# A nanobody against a GFA family protein

The target is a GFA family protein from Rubrobacteraceae. Its site spans an acidic patch around a short strand, a helix with its flanking loops, and segments near both ends of the chain.

Target: MPKDGGDSAEGGCRCGAVAFRASAEPTAVVYCHCSDCRRSNGAPVSLWAGYRSEEVQLTRAEPTVYESSPGVRRSFCGTCGSPIYFEDERLPGETYLPAGVFDDPESFEPEAHDWVSRRLRWFDVLDGLPRHEKSSILR

Starting nanobody (VHH): QVQLQESGGGLVQPGGSLRLSCAASGFPLSVARTRWYRQAPGEEREFVAFILRRGGYTNYADSVKGRFTISRDNGKNTLYLQMNSLKPEDTAVYFCVARRMYEPRSWGQGTQVTVSS

Here is the predicted structure of the unmutated complex.
């Protein structure tokens, strides 16, 4: 029996066609307020779980991949539209998945806010976490 | 210097209880994800328990659910594992583990728990 709730986590799209397994805990769990993430996910903020790419395996159908800008690939289920991951050439070997597509999203406690310079003024999460004007993931 | 120090292990009879502590120094525990692992002789380290930095949500290995309780006291910079109804198969070295954002895991040295009649 697999060990649920350990280092590994599973998830997938709304319809079940795309699924994945992350074999380690995330390197970071970060809110992103930037306009690209907002437009890509259709929400005022996105919460990303970051991984080394070798820790993430797709376990069912392949998602559709869209190059949203040079070197940035965003994937989603071609059947139901759920966002699955993004990868950025400036962050080689890293894969970011929305916390909301994991089976147990409660375990993905946010650690920081990125791109608060682009935050919608009427949307503010009062959690006392570190806030970065730009990206903490581009180190 | 980041350091984790476990304590509270020992020899106990089946059905007994122990409370493990893990004191963190060099960083505030409030900014770190924390877990307990254990390793029995000749086996790989296995996950035991997880708790959010802010508490409230916990998760346990199936083999310990209902018997073990993870907790943390950020004010004392300490993580705990209350172990009840201990069985011989719980015999292991128990490690606390902490990980800050973007950092590798920090492991304690471990504390031995032996359940034997």
């Amino acid at each position: 029996m697999p060990k649920d709730g350990g280092d590994s986590a599973e998830g997938g799209c709304r319809c079940g066609a795309v699924a994945f397994r992350a074999s380690a805990e995330p390197t970071a769990v970060v809110y992103c307020h930037c306009s690209d993430c907002r437009r890509s996910n259709g929400a005022p903020v996105s919460l990303w779980a970051g991984y080394r790419s070798e820790e993430v395996q797709l376990t069912r159908a392949e998602p559709t991949v869209y190059e949203s800008s040079p070197g940035v690939r965003r994937s989603f289920c071609g059947t139901c539209g759920s966002p699955i991951y993004f990868e950025d050439e400036r962050l080689p070997g890293e894969t970011y998945l929305p916390a909301g597509v994991f089976d147990d999203p409660e375990s993905f406690e946010p650690e920081a806010h990125d791109w608060v310079s682009r935050r919608l003024r009427w949307f503010d999460v009062l959690d006392g976490l570190p806030r970065h004007e730009k990206s903490s993931i581009l180190r | 210097q980041v350091q984790l120090q476990e304590s509270g292990g020992g020899l106990v009879q089946p059905g007994g209880s122990l409370r493990l502590s893990c004191a963190a120094s060099g960083f505030p525990l409030s900014v770190a994800r924390t877990r307990w692992y254990r390793q029995a002789p000749g086996e790989e380290r296995e996950f035991v328990a997880f708790i959010l930095r802010r508490g409230g949500y916990t998760n346990y290995a199936d083999s310990v659910k209902g018997r073990f309780t993870i907790s943390r006291d950020n004010g004392k910079n300490t993580l705990y594992l209350q172990m009840n109804s201990l069985k011989p198969e719980d015999t292991a070295v128990y490690f606390c583990v902490a990980r800050r954002m973007y950092e590798p895991r920090s492991w304690g040295q471990g504390t031995q728990v032996t359940v034997s009649s």

Numbering runs sequentially along each chain and follows no antibody scheme. All structures and outcomes here are computed, with no assay behind them. Each design is compared with the reference, the best design so far.

## 1. R99N

Binder Arg99, in CDR3, packs against target Glu25 and forms a salt bridge with it. R99N appears, in the prediction, to compromise binding.

Asn99 still touches Glu25, but the bridge is gone. A short, neutral amide is probably a poor partner for this acidic patch. The starting design remains the reference.

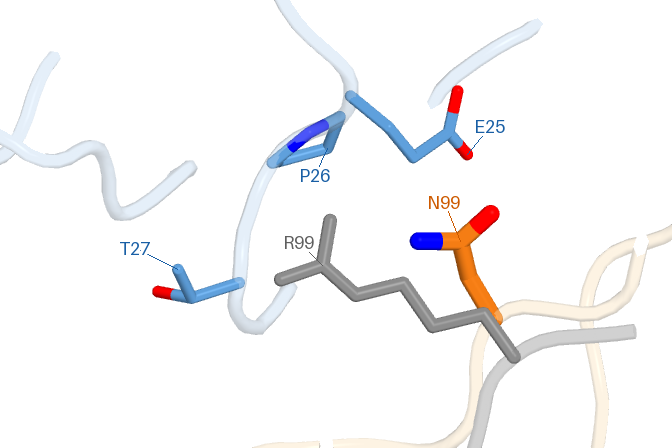
R99N beside target Glu25, Pro26 and Thr27, with the old side chain gray, the new one orange and target residues blue. Dashes in these pictures mark polar contacts in a single prediction; some don't hold up in repeat predictions, and the text doesn't count them.

## 2. R54M/Y57R/R99K/M101I

In CDR2, Arg54 holds target Glu109 by a salt bridge and a backbone hydrogen bond, while Tyr57 hydrogen-bonds to target Asp104 and lies against it, Glu106 and Ser107. In CDR3, Arg99 pairs with target Glu25, and Met101 covers target Ala28, Val30, Glu111 and Ala112. Our model suggests that these swaps enhance recognition.

Met54 keeps the backbone bond and rests on Glu109, and Arg57 forms a salt bridge with Asp104. Lys99 loses its bridge but stays against Glu25 and bonds to the backbone of target Thr27. Ile101 retains only Ala28 and Glu111. The new polar contacts may outweigh the losses, though no swap is isolated. All four are carried forward.

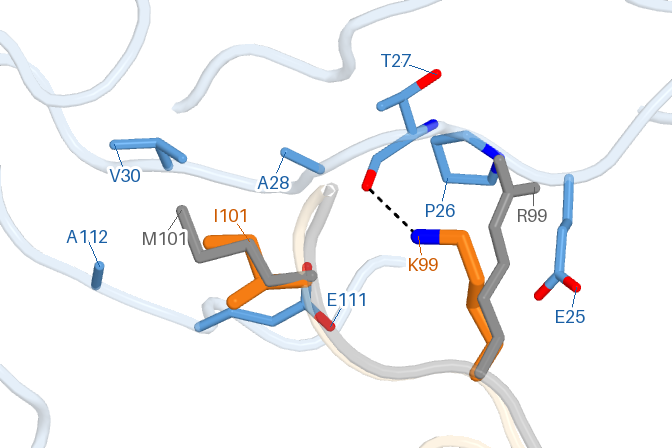
M101I and R99K with target Glu25, Thr27, Ala28, Val30 and Glu111.

## 3. L52G/R53A/M54L

These CDR2 residues all touch target Glu109. Leu52 also meets target Ser107, and the Arg53 side chain hydrogen-bonds to the backbone of target Pro110. For this variant, we would expect weaker binding than the reference's.

Positions 53 and 54 keep their backbone bonds to Glu109, but Gly52 hardly reaches it and Ala53 loses the Pro110 bond. Backbone pairing likely needs support from the side chains around it.

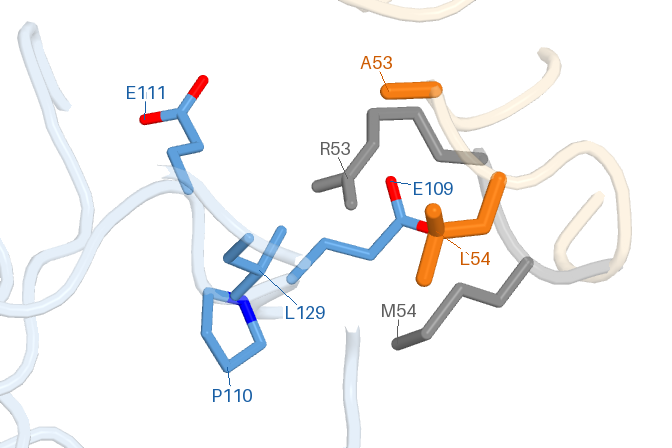
R53A and M54L near target Glu109, Pro110, Glu111 and Leu129.

## 4. R33Y/R35Y/R53S/M54L

In CDR1, Arg33 bridges target Glu25 and Glu111, while Arg35 bridges target Asp7 and Glu25. Binder Arg53 and Met54 lie along target Glu109. With these swaps, predicted binding goes down sharply.

The model finds no reliable placement for the nanobody, so new contacts cannot be read. Removing three positive charges from an interface this acidic is a plausible cause.

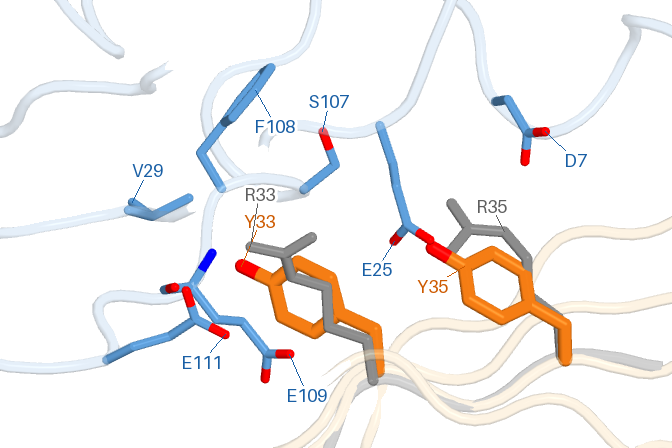
R33Y and R35Y, laid onto the earlier design's pose, near target Asp7, Glu25 and Glu111.

## 5. R33G/L52K/G55S/R105K

Binder Arg33 links target Glu25 and Glu111, Leu52 rests on target Ser107 and Glu109, and Gly55 grazes Glu109. Arg105, in CDR3, pairs with target Asp7 and Glu25. Together, the swaps are predicted to weaken binding greatly.

Lys52 gains a hydrogen bond to the Ser107 backbone, and Ser55 bonds to Glu109. However, Gly33 makes no lasting contact, Lys105 bridges only Asp7, and binder Arg57 loses target Asp104. The lost charge pairs probably outweigh the added hydrogen bonds.

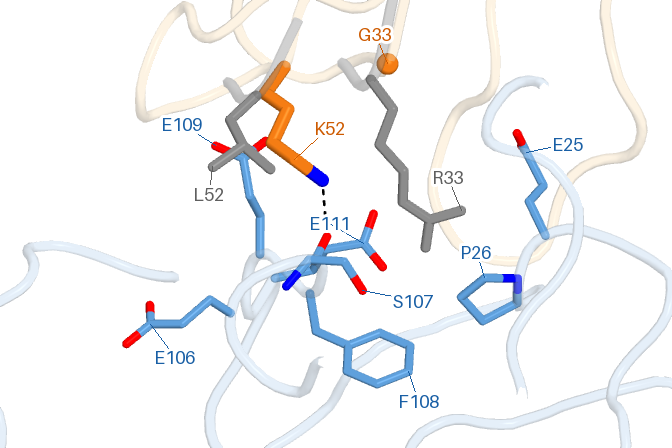
R33G and L52K with target Glu25, Pro26, Ser107, Glu109 and Glu111.

## 6. R53I

Binder Arg53 lies against target Glu109, bonds to it through its own backbone, and reaches the target Pro110 backbone with its side chain. In the model, R53I appears to impair binding.

Ile53 preserves both Glu109 contacts, but a hydrocarbon side chain cannot hydrogen-bond to Pro110. That bond, perhaps with the positive charge, seems to be what arginine contributes.

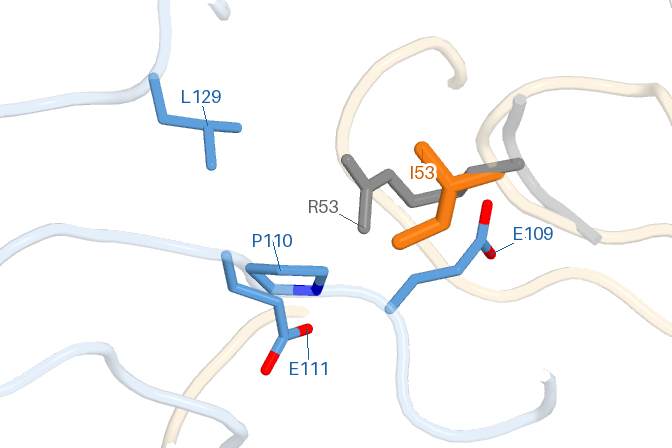
R53I beside target Glu109, Pro110, Glu111 and Leu129.

## 7. R53I/M54F/R105K

Binder Arg53 and Met54 adjoin target Glu109, with Arg53 also bonded to target Pro110, and binder Arg105 bridges target Asp7 and Glu25. Our model suggests that this combination severely hinders recognition.

Ile53 keeps only its backbone bond, and binder Lys99 slips off Glu25. Yet Phe54 preserves methionine's contacts and Lys105 keeps both bridges. The drop exceeds that of R53I alone, implicating the added swaps, although the contacts do not explain its size.

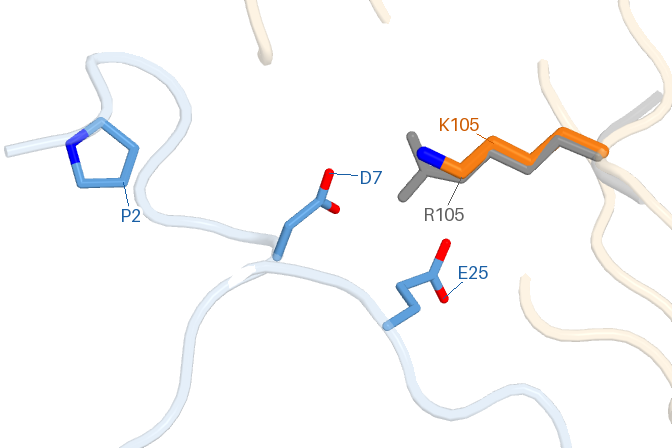
R105K with target Pro2, Asp7 and Glu25.

## 8. R33F

Besides bridging target Glu25 and Glu111, binder Arg33 lies against target Pro26 and hydrogen-bonds to its backbone. For R33F, we would expect far weaker binding than the reference's.

No dependable pose emerges. Arginine's guanidinium group can serve two carboxylates and a carbonyl together, whereas a phenyl ring offers neither charge nor hydrogen-bond donors. This single swap marks Arg33 as a likely anchor, consistent with the tyrosine and glycine variants.

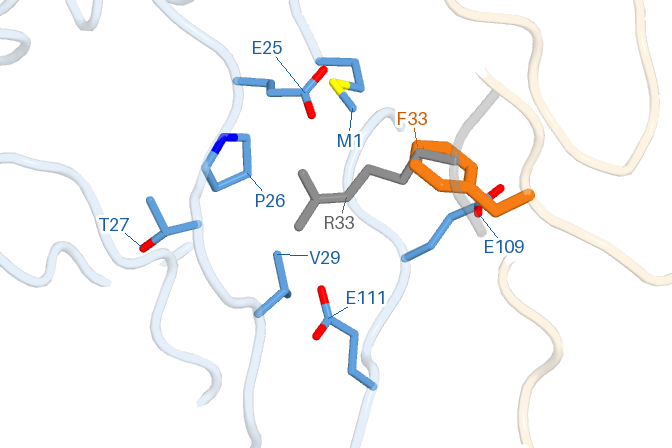
R33F among target Glu25, Pro26, Val29, Glu109 and Glu111.

## 9. Y102W

Tyr102, in CDR3, pairs backbone to backbone with target Thr27, touches target Ala28, Ser136 and Ile137, and hydrogen-bonds to Ser136. With tryptophan here, predicted binding stays about level.

Trp102 keeps the backbone pairing, Ala28 and Ile137. It gives up Ser136 but packs against target Thr27, Tyr96 and Arg139. The broader ring seems to repay the lost hydrogen bond, and the reference keeps tyrosine.

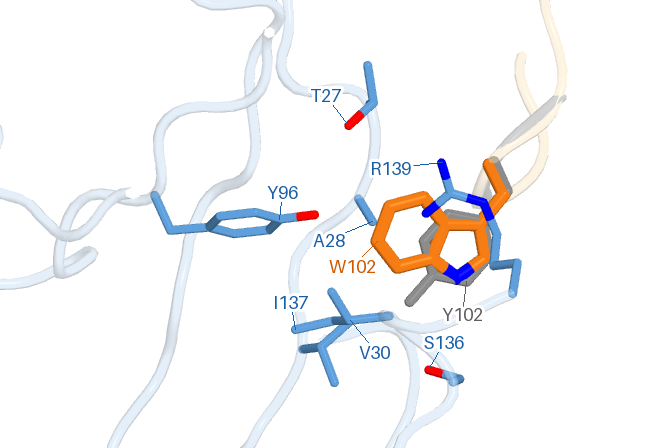
Y102W with target Thr27, Ala28, Tyr96, Ser136, Ile137 and Arg139.

## 10. L52Y/R53G/I101V/Y102R

Binder Leu52 and Arg53 flank target Glu109. Binder Ile101 sits on target Ala28 and Glu111, and Tyr102 lies between Ala28 and target Ile137. These swaps are predicted to weaken binding drastically.

The complex has no trustworthy geometry. Losing both the Arg53 side chain and the aromatic ring at 102 may loosen two loops at once, but the causes cannot be separated.

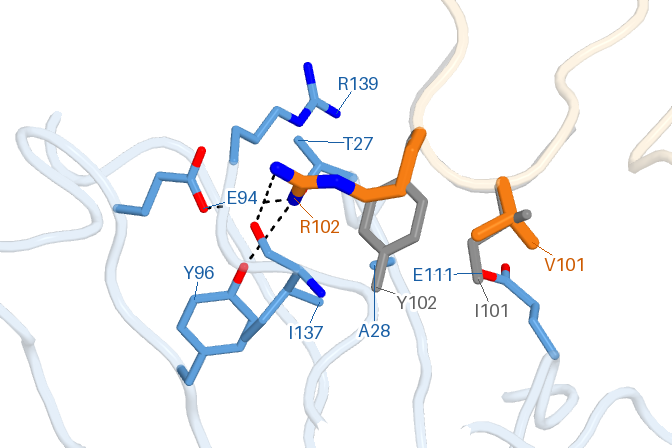
Y102R and I101V near target Thr27, Ala28, Tyr96, Glu111 and Ile137.

## 11. N59T

Asn59, in CDR2, only brushes target Gly5 and Gly6. N59T appears neutral for predicted binding.

Thr59 makes no persistent contact. The position is probably too peripheral for an exchange of small polar residues to matter, and Asn59 stays.

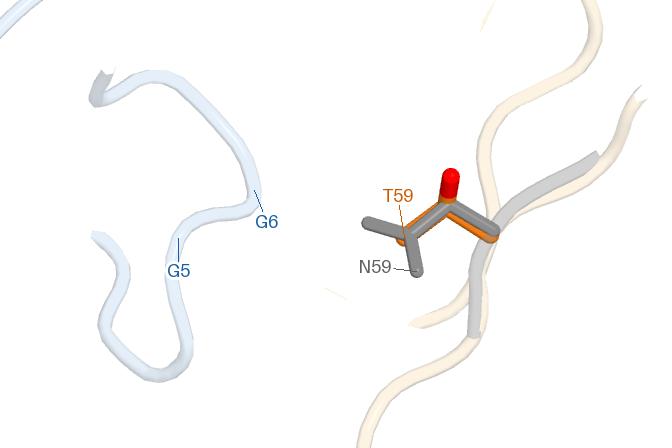
N59T near target Gly5 and Gly6.

## 12. G55T

Gly55, in CDR2, makes only glancing contact with target Glu109. Our model suggests that G55T enhances recognition.

Thr55 hydrogen-bonds to Glu109 through both backbone and side chain, and binder Met54 now rests on target Pro110 too. A small hydroxyl-bearing residue seems well suited to this carboxylate. Serine made the same bonds in design 5, where other losses presumably masked any benefit. Thr55 joins the reference.

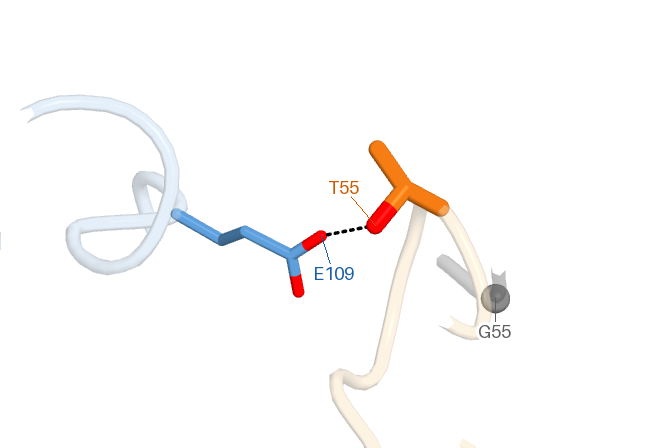
G55T beside target Glu109.

## 13. L52F/M54R/R57Y/K99R

Binder Leu52 touches target Ser107 and Glu109, and Met54 touches Glu109 and target Pro110. Binder Arg57 pairs with target Asp104, while Lys99 meets target Glu25 and Thr27. For this variant, we would expect much weaker binding than the reference's.

Phe52 adds contact with target Phe108, and Arg99 regains the Glu25 bridge but drops the Thr27 hydrogen bond. Arg54 turns toward target Asp127 and Leu129, Tyr57 leaves Asp104, and binder Thr55 loses both bonds to Glu109. Three of the swaps restore starting residues without restoring all their contacts, which suggests that CDR2 sits differently in this combination.

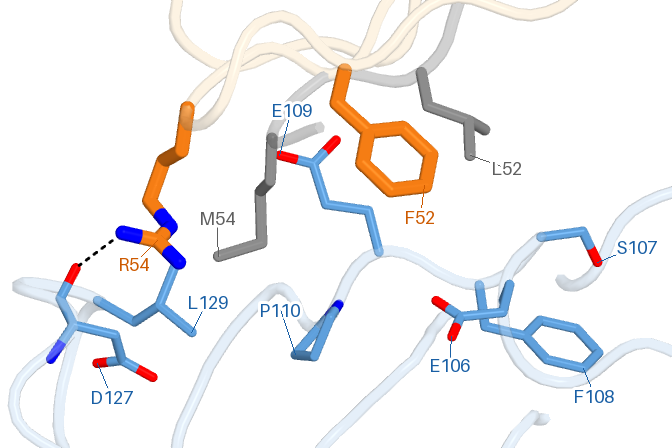
L52F and M54R with target Ser107, Phe108, Glu109, Pro110, Asp127 and Leu129.

## 14. V31T/F50I/Y102W

Val31, in CDR1, has no regular target contact, and Phe50, in CDR2, rests on target Gly6. Binder Tyr102 bonds to target Thr27 and Ser136 and touches target Ala28, Ile137 and Arg139. With these swaps, predicted binding goes up.

Neither Thr31 nor Ile50 holds a contact, and binder Leu52 leaves target Ser107. Trp102 keeps the backbone pairing and packs against target Thr27, Ala28, Tyr96 and Ile137. Since Y102W alone was neutral earlier, the gain may involve indirect effects of the other swaps, but the contacts leave it unexplained. All three enter the reference.

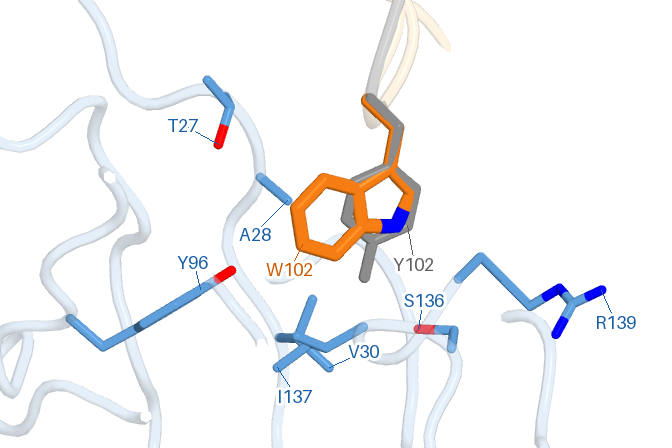
Y102W with target Thr27, Ala28, Val30, Tyr96, Ser136 and Ile137.

## 15. M54W

Binder Met54 lies across target Glu109 and Pro110, with its backbone bonded to Glu109. M54W is predicted to weaken binding.

Trp54 retains Glu109 but exchanges Pro110 for target Asp127. Flexible methionine may fit this surface more closely than a large, rigid ring can. Met54 stays.

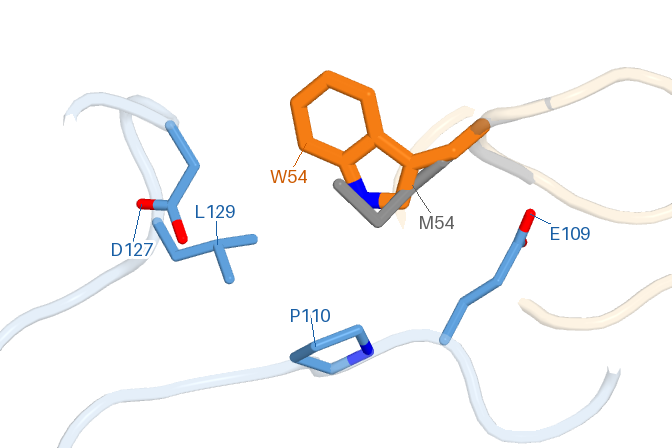
M54W near target Glu109, Pro110, Asp127 and Leu129.

## 16. I50Y/T55W/I101T/R105K

Binder Ile50 stands clear of the target, Thr55 bonds to target Glu109, Ile101 rests on target Ala28 and Glu111, and Arg105 bridges target Asp7 and Glu25. In the prediction, these swaps appear to compromise binding badly.

Tyr50 scarcely reaches the target, Thr101 adds a hydrogen bond to Glu111, and Lys105 keeps both bridges. Trp55 forfeits the Glu109 bonds, while binder Met54 leaves target Pro110 and Lys99 leaves Glu25. Bulk at 55 is a plausible cause, though it is not tested alone.

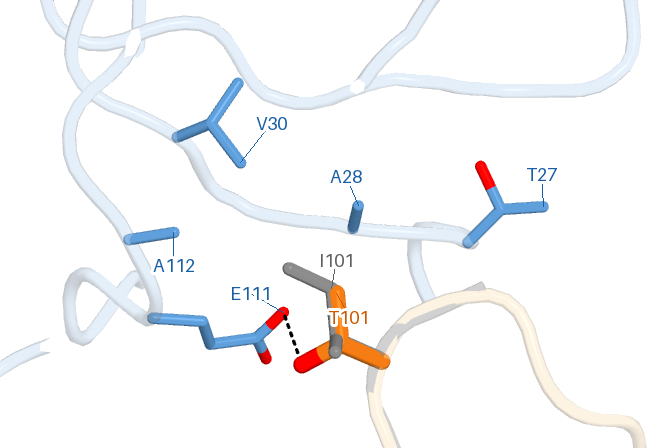
I101T with target Thr27, Ala28, Val30, Glu111 and Ala112.

## 17. R33Y/I50H/R105N

Binder Arg33 and Arg105 share target Glu25 and also bridge target Glu111 and Asp7, respectively. Binder Ile50 has no stable contact. Our model suggests that these swaps strongly hinder recognition.

The nanobody cannot be placed with confidence. As in every design lacking Arg33, the acidic patch loses a central partner, and a neutral residue at 105 may compound the loss.

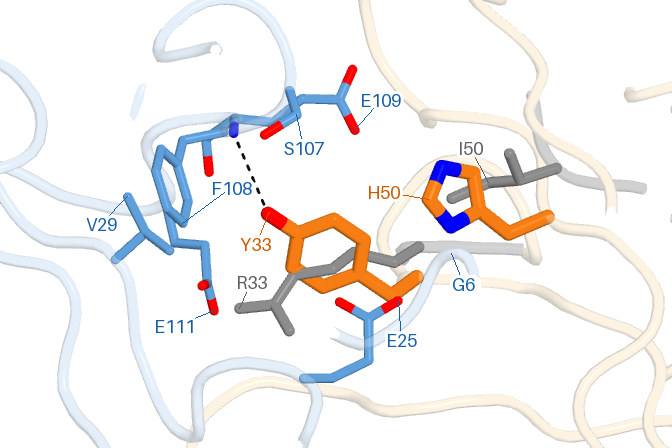
R33Y and I50H near target Gly6, Glu25, Ser107, Glu109 and Glu111.

## What the target wants

The best design is design 14, which carries V31T/F50I/R54M/G55T/Y57R/R99K/M101I/Y102W. It is predicted to bind far better than the start, with a confidently modelled interface.

Final nanobody: QVQLQESGGGLVQPGGSLRLSCAASGFPLSTARTRWYRQAPGEEREFVAIILRMTGRTNYADSVKGRFTISRDNGKNTLYLQMNSLKPEDTAVYFCVAKRIWEPRSWGQGTQVTVSS

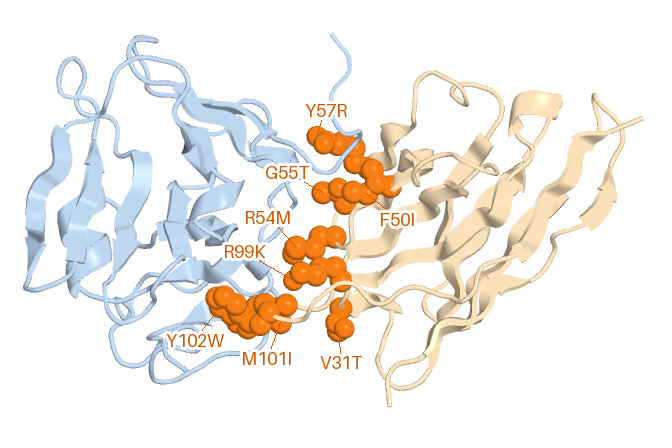
The final complex, with the target pale blue, the binder pale orange and side chains that differ from the start as orange spheres.

The predictions favor positive charge facing target Asp7, Glu25 and Glu111. Binder Arg33 is the clearest requirement, accompanied by Arg35, Arg105 and a long basic residue at 99. Lysine at 105 can preserve the bridges, but appears only in poorly ranked combinations.

Along target Glu109 and Pro110, they favor backbone hydrogen bonds from binder positions 53 to 55, supported by arginine at 53, flexible methionine at 54 and a small hydroxyl side chain at 55. Binder Leu52 packs alongside, and Arg57 pairs with target Asp104. Around target Ala28, they favor a nonpolar residue at binder position 101 and an aromatic one at 102, where tyrosine and tryptophan perform alike.

The changes to avoid, on these predictions, are removing charge at binder positions 33, 53 or 99, placing large rings at 54 and possibly 55, and gaining a hydrogen bond at the expense of the central salt bridges.